Client: The target is an NB-ARC domain-containing protein from Solanum: MVSAMERLAKEMVDKCGGLPLAVVVLSGLLSHKRGLEEWQKVKDHLWQYIKDDSIEVSCILSLSYNNLSTALKQCFLYFGIFPEDHVVRVDHILWLWMAEGFIPTGIEIMEDVAEGFLNELIRRSRIQVVRTFWEKVGKCRIHDLLRDLAVQKKHWRCCTWRCVLTICL

The starting minibinder is: MRALRDLLRYLEERGNYELARELFELIKRKAGSDQQEIYKIIVAVYFLAEMKGISIDEAARRVIKKLQ

The predicted pose of the binder on its target:
Amino acid sequence: MVSAMERLAKEMVDKCGGLPLAVVVLSGLLSHKRGLEEWQKVKDHLWQYIKDDSIEVSCILSLSYNNLSTALKQCFLYFGIFPEDHVVRVDHILWLWMAEGFIPTGIEIMEDVAEGFLNELIRRSRIQVVRTFWEKVGKCRIHDLLRDLAVQKKHWRCCTWRCVLTICL
Amino acid sequence: MRALRDLLRYLEERGNYELARELFELIKRKAGSDQQEIYKIIVAVYFLAEMKGISIDEAARRVIKKLQ
């Protein structure tokens, strides 16, 4: 029963080439999937991209990205505007997302929705927690390989300081 | 919205009651109840302060002057 899914997971992890980022991103992707059939489809897709006895990490990162909703894709890609190794305050990134219009308006409070989006990106291992305060994420960052993917998919660079200056100054 | 309340409270706690009032009135005029537009103004204040190395108070004054 569960052991068939455990075997599939082990097969895929064994092909990650010992790369921690690949393993955590794959684990996040699989946790989103609800069954053996869906996990088998992920494996069948990844097996097309084996090189030198391991899955190319770019394939795992791209598959995980493609499984994000349109709104989550926008929020994730936005992290590409920050320099490499930049640590972002959570309140700042949520405000930027809301100012950009990525967060839907409705009955729910926008700040709570935006926080939910950030938590989902963290759960999928697209964003790393750097610091927490009282069980809330206070600072976060994007892994350099994921940042490279975000910059690649968003051909036009959006400068952080230019976005802020355009809003007001 | 929590971000607007916190910014206004910060200004009031520093003794800048007139500045907080002016900022609130500006936001009501320029953005009304449009949350995205309100966040644009809030982001402008905080990030201007950070980029220029000036106080939140001074950044708010500059944003008000620019948008009035």

Consultant: All structures and outcomes here are computed, with no measured affinities behind them.

Client: How does the first round, R2Q/Y39F/V43I, fare? Binder R2 forms a salt bridge with target D112, binder Y39 hydrogen-bonds to target E111, and binder V43 rests against target W95 and L96.

Consultant: It ranks far worse than the start, with no reliable pose. Losing both the arginine's charge and the tyrosine's hydroxyl may unmoor the binder from that acidic patch, though no substitution is isolated.

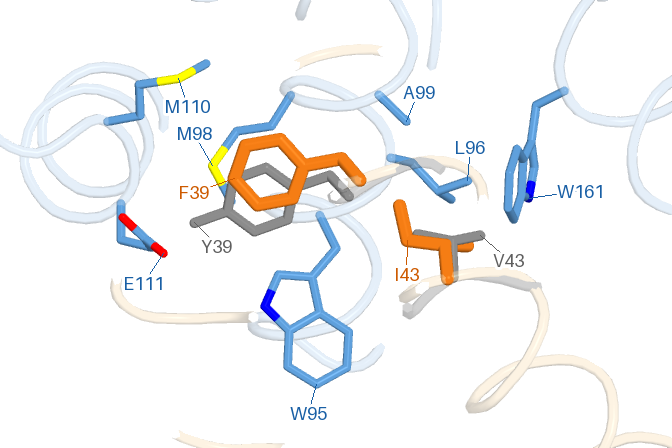
Y39F/V43I near target W95, L96 and E111, with old side chains gray, new ones orange and target residues blue. Each close-up shows one of several predicted models, with close polar atoms joined by dashes; the text goes by what most predictions agree on, which may be fewer bonds.

Client: What about A3G/Y46E/L48F? Binder A3 and Y46 lie against target W95, and binder L48 against target L169.

Consultant: The prediction comes out level, so the start remains the running best. Binder G3 only grazes target E111, binder E46 still meets target W95, and binder F48 reaches target C168. Gains and losses may cancel.

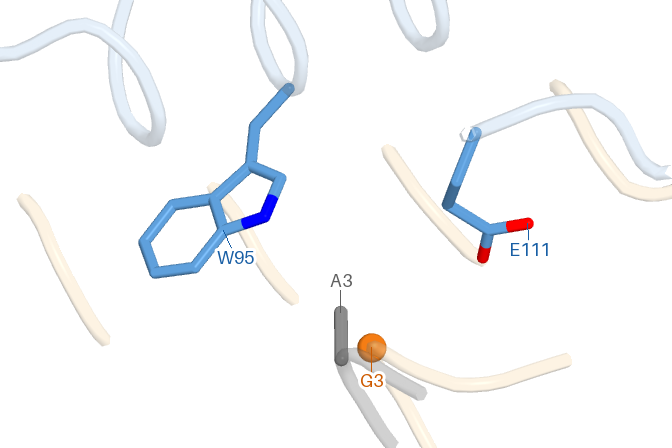
A3G beside target W95 and E111.

Client: And Y46N alone, replacing that ring against target W95?

Consultant: It outperforms the start in silico and becomes the running best. Binder N46 keeps the contact, while binder F47 gains target W161. A smaller side chain may let the helix settle differently.

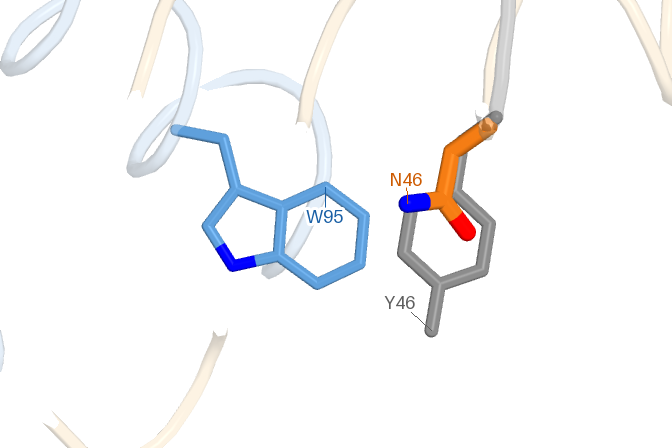
Y46N beside target W95.

Client: Next is Q36R/V43A/F47M. Binder Q36 hydrogen-bonds to the backbone of target A99 and E100, binder V43 touches target W95 and L96, and binder F47 meets target H92, L96 and W161.

Consultant: It ranks about the same and is not kept. Binder R36 and M47 preserve their predecessors' contacts, but binder A43 hardly reaches target L96. That lost packing could mask a benefit elsewhere.

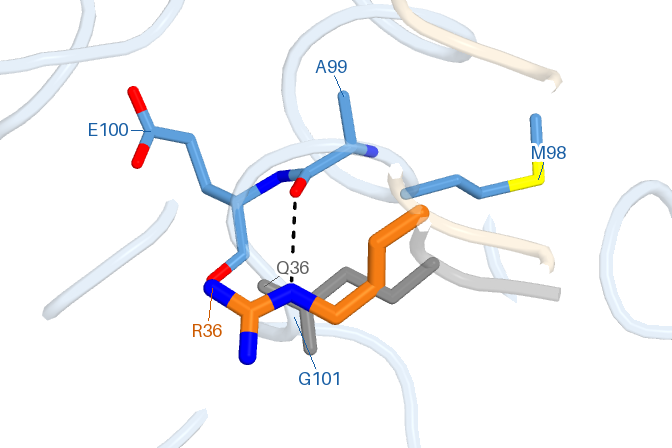
Q36R with target A99, E100 and G101.

Client: What does K40N do? Binder K40 leans on target A99.

Consultant: It falls far behind in the prediction. Binder N40 touches target T160 instead. Asparagine may suit this helical site poorly, but the contacts don't explain so large a drop.

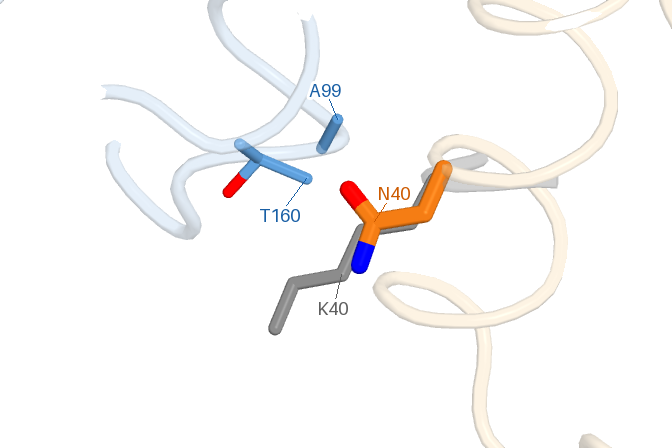
K40N with target A99 and T160.

Client: And R2Q/Y39D/L48A? Binder R2 pairs with target D112, binder Y39 nestles among target W95, M98, A99, M110 and E111, and binder L48 touches target L169.

Consultant: This is far inferior by the score, and no dependable pose emerges. Aspartate would plausibly leave the tyrosine's pocket unfilled and repel target E111, although the other substitutions could contribute.

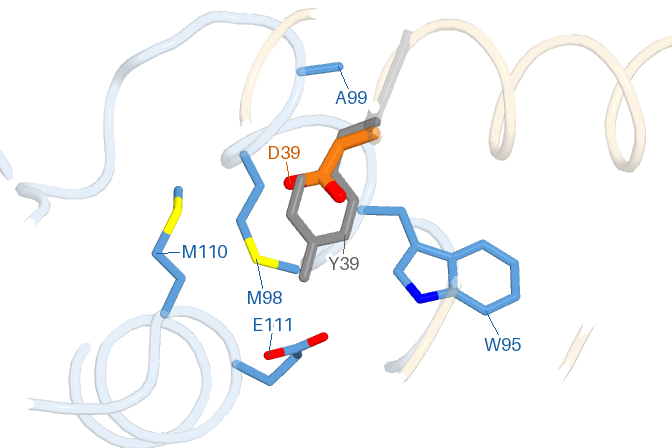
Y39D laid onto the earlier design's pose, among target W95, M98, A99, M110 and E111.

Client: How about R2N/K40M/K52E? Binder R2 holds target E111 and D112, binder K40 meets target A99, and binder K52 brushes target C168 and L169.

Consultant: It ranks lower than the running best. The pose shifts, binder M40 meets target V164, and binder N2 and E52 have no lasting target contact. Losing the salt bridge may help displace the binder.

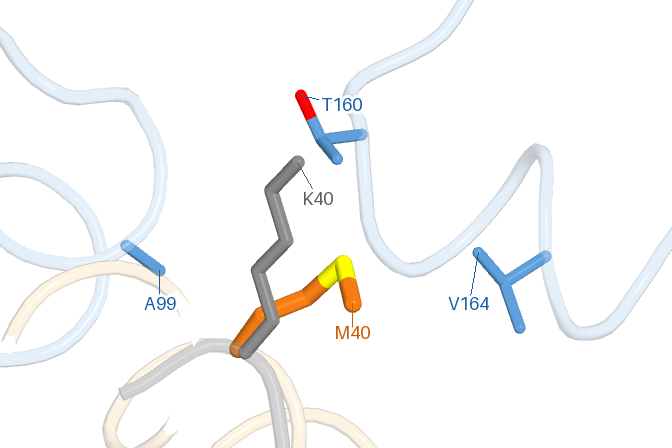
K40M with target A99, T160 and V164.

Client: Then comes Y17P/Q36R/F47M. Binder Y17 has no stable target contact, binder Q36 bonds to the backbone of target A99 and E100, and binder F47 touches target H92, L96 and W161.

Consultant: It comes out ahead in the prediction, and all three substitutions carry forward. Binder R36 keeps the backbone bonds, binder M47 trades target L96 for V164, and binder P17 stays off the interface. Relative to round four, either retaining binder V43 or adding the proline could make the difference.

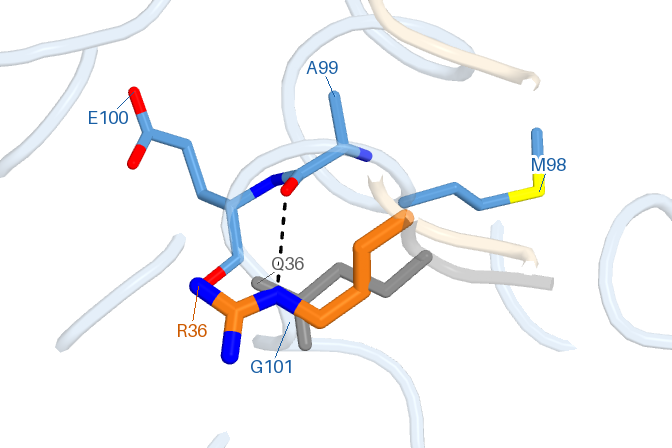
Q36R beside target M98, A99, E100 and G101.

Client: What of A3S/E50D/K52R? Binder A3 touches target W95 and E111, binder E50 meets target R89 and H92, and binder K52 skims target C168.

Consultant: It underperforms badly in silico. Binder D50 pairs with target R89 but approaches the like-charged target D91, and binder R52 bonds to the backbone of target C168. Binder S3 makes no consistent contact, and binder R2 loses its salt bridge. The new contacts may pull the binder away from its earlier anchors.

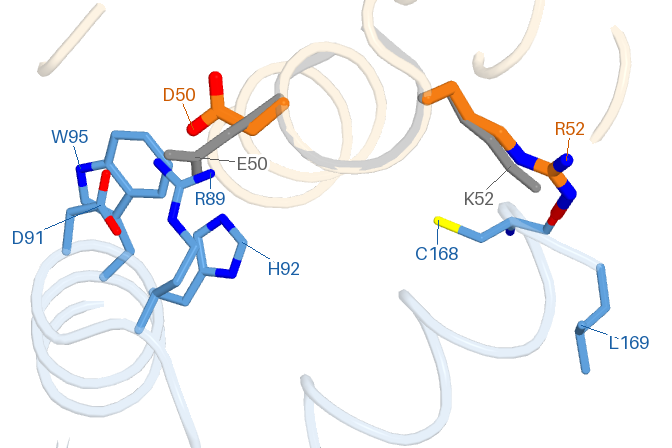
E50D/K52R near target R89, D91, H92 and C168, with the old binder laid onto the new pose.

Client: And R2E/R36Q/E50T? Binder R2 pairs with target D112, binder R36 bonds to the backbone of target A99 and E100, and binder E50 bonds to target H92.

Consultant: That ranks much lower. Binder E2 scarcely touches target E111, binder Q36 loses the bond to target E100, and binder T50 bonds to target R89. Reversing a charge beside two acidic target residues is a likely cost.

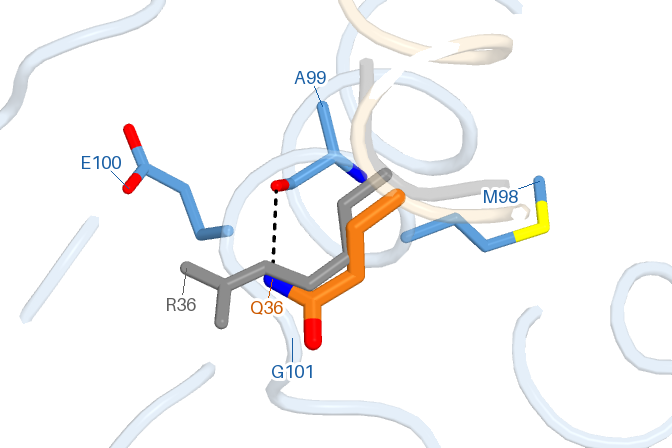
R36Q with target A99, E100 and G101.

Client: What happens with K40A, where binder K40 now rests on target T160?

Consultant: The ranking is essentially unchanged, and the lysine stays. Binder A40 only brushes target A99 and T160, so the long, charged side chain seems dispensable. Alanine favors helices more than asparagine does, which may explain the contrast with K40N.

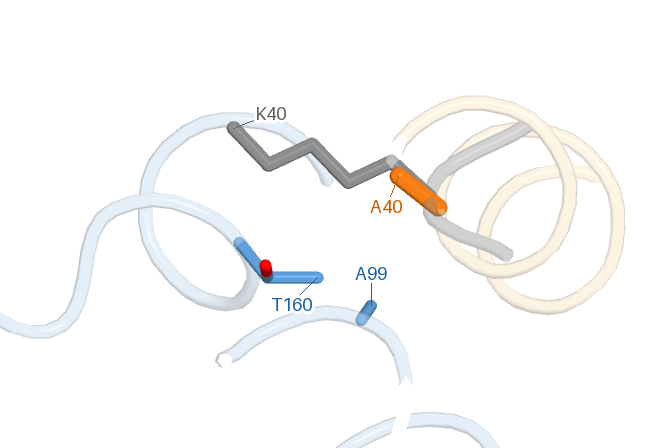
K40A with target A99 and T160.

Client: Next, R36D/E50Q/L67Y. Binder R36 bonds to the backbone of target A99 and E100, binder E50 bonds to target H92, and binder L67 grazes target I167.

Consultant: It comes out far behind. Binder Q50 keeps its bond and binder Y67 rests on target I167, but binder D36 loses the backbone bonds. Aspartate cannot donate hydrogen bonds to carbonyls, which probably contributes.

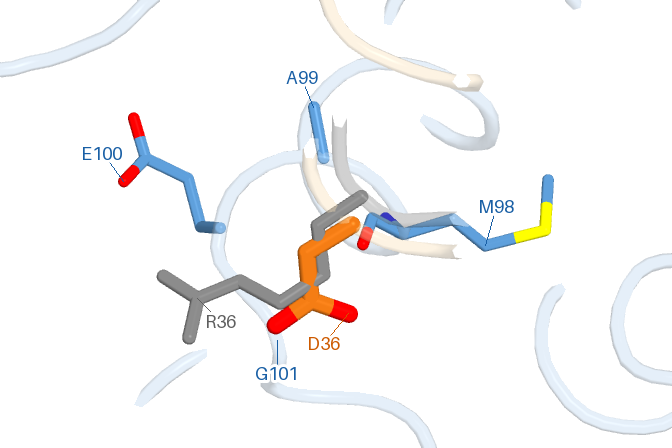
R36D with target M98, A99, E100 and G101.

Client: And I42G? Binder I42 sits against target W95.

Consultant: It ranks far worse, leaving no trustworthy pose. Glycine removes the hydrophobic contact with the tryptophan and may also loosen the binder's main interface helix.

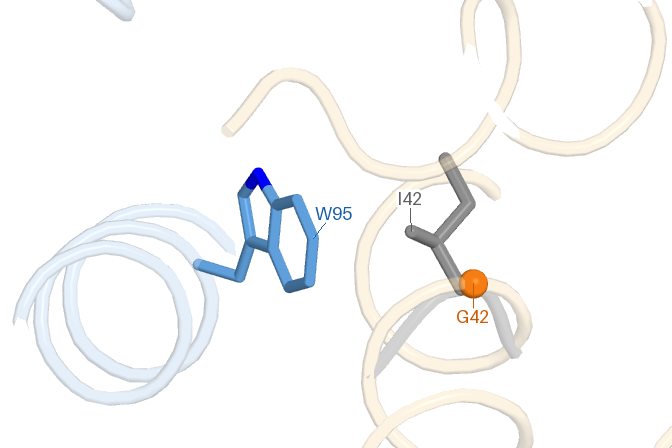
I42G laid onto the earlier design's pose, beside target W95.

Client: How does A3S/D6N/E50D do? Binder A3 touches target W95 and E111, binder D6 has no regular target partner, and binder E50 meets target R89 and H92.

Consultant: It is superior by the score and becomes the running best. Binder S3 hydrogen-bonds to target W95 and E111, binder D50 forms a salt bridge with target R89, and binder N6 still lacks a partner. Round nine shares two of these substitutions, so their value apparently depends on having D6N, avoiding K52R, or both.

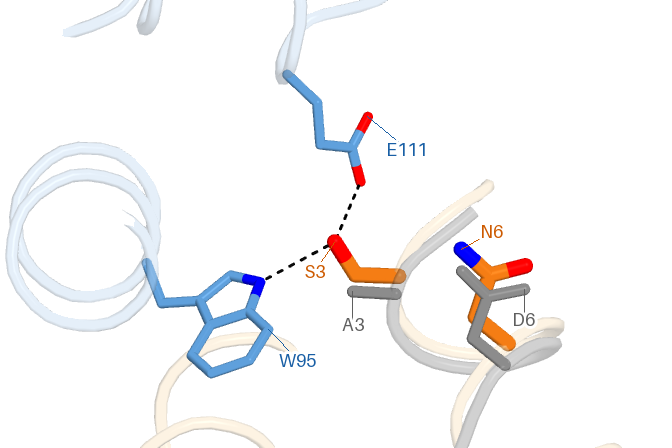
A3S/D6N near target W95 and E111.

Client: What about R36Y/I42M/K66R? Binder R36 bonds to the backbone of target A99 and E100, binder I42 touches target W95, and binder K66 touches target I167.

Consultant: It underperforms by a wide margin. Binder R66 bonds to the backbone of target I167, but binder Y36 merely rests on target G101, and binder M42 loses target W95. Those losses likely outweigh the new bond.

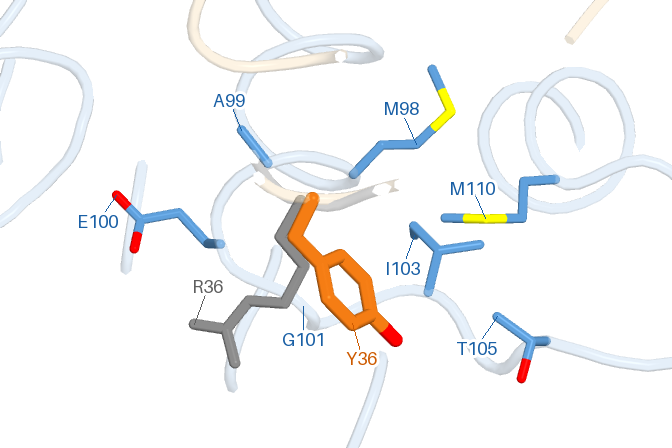
R36Y with target A99, E100 and G101.

Client: And R2F/A44I/M51Q? Binder R2 pairs with target D112, binder A44 meets target V164, and binder M51 meets target L165 and C168.

Consultant: The prediction puts it far behind. Binder F2 moves to target W95, which binder S3 loses. Binder I44 touches target T160, C163 and V164, and binder Q51 meets target W161. The lost salt bridge and added bulk may unseat the binder.

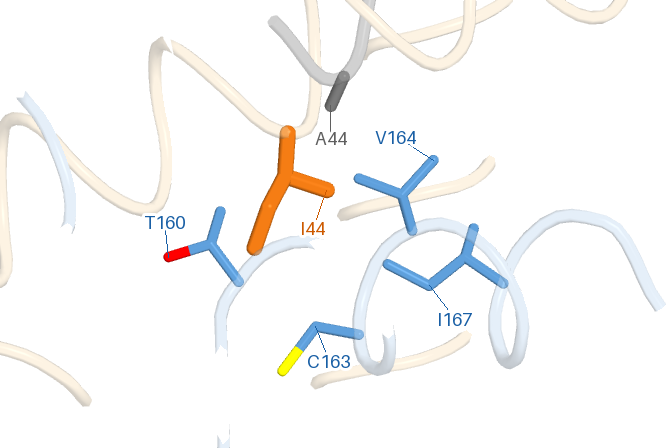
A44I with target T160, C163, V164 and I167.

Client: What does I42Y do to binder I42's contact with target W95?

Consultant: The design ranks much worse. Binder Y42 has no persistent target contact, binder S3 loses target W95, and binder R2 loses its salt bridge. Together with I42G, this suggests a site sensitive to size and shape.

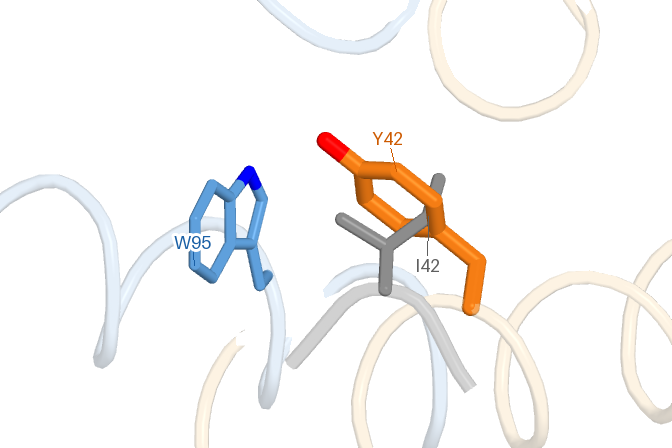
I42Y beside target W95.

Client: Which design is best overall?

Consultant: The one from round fourteen, carrying A3S/D6N/Y17P/Q36R/Y46N/F47M/E50D. It ranks far better than the start, with a confidently predicted interface: MRSLRNLLRYLEERGNPELARELFELIKRKAGSDQREIYKIIVAVNMLADMKGISIDEAARRVIKKLQ

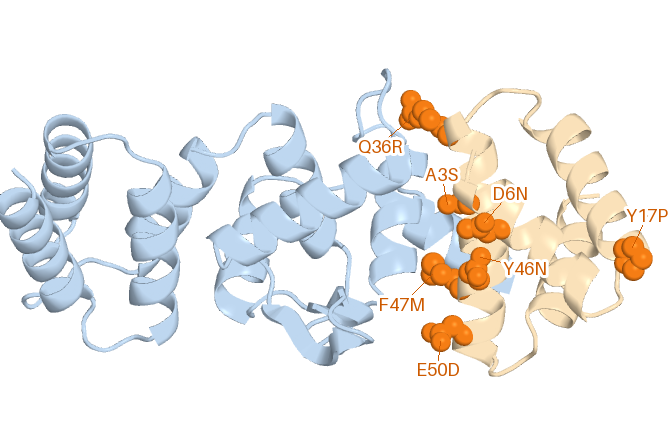
The final complex, target pale blue and binder pale orange, with side chains that differ from the start as orange spheres.

Client: So what does this target want from a binder?

Consultant: The predictions favor a hydrophobic center around target W95, L96 and A99, covered by binder Y39, I42 and V43, with the smaller asparagine preferred to tyrosine at binder position 46. Binder A44, M47, L48 and M51 extend the nonpolar packing across target W161, V164, L165 and C168.

Around that center, they favor matched polar partners: binder R2 for target D112, the hydroxyls of binder S3 and Y39 for target E111, a long hydrogen-bond donor at binder position 36 for the backbone of target A99 and E100, and binder D50 for target R89. Most of these preferences come from combined substitutions, so they are tentative.

The clearest things to avoid are glycine or tyrosine at binder position 42 and asparagine at 40, where alanine is tolerated. The predictions also disfavor every variant that replaces binder R2 or Y39, or puts aspartate or tyrosine at binder position 36, though none tests those substitutions alone.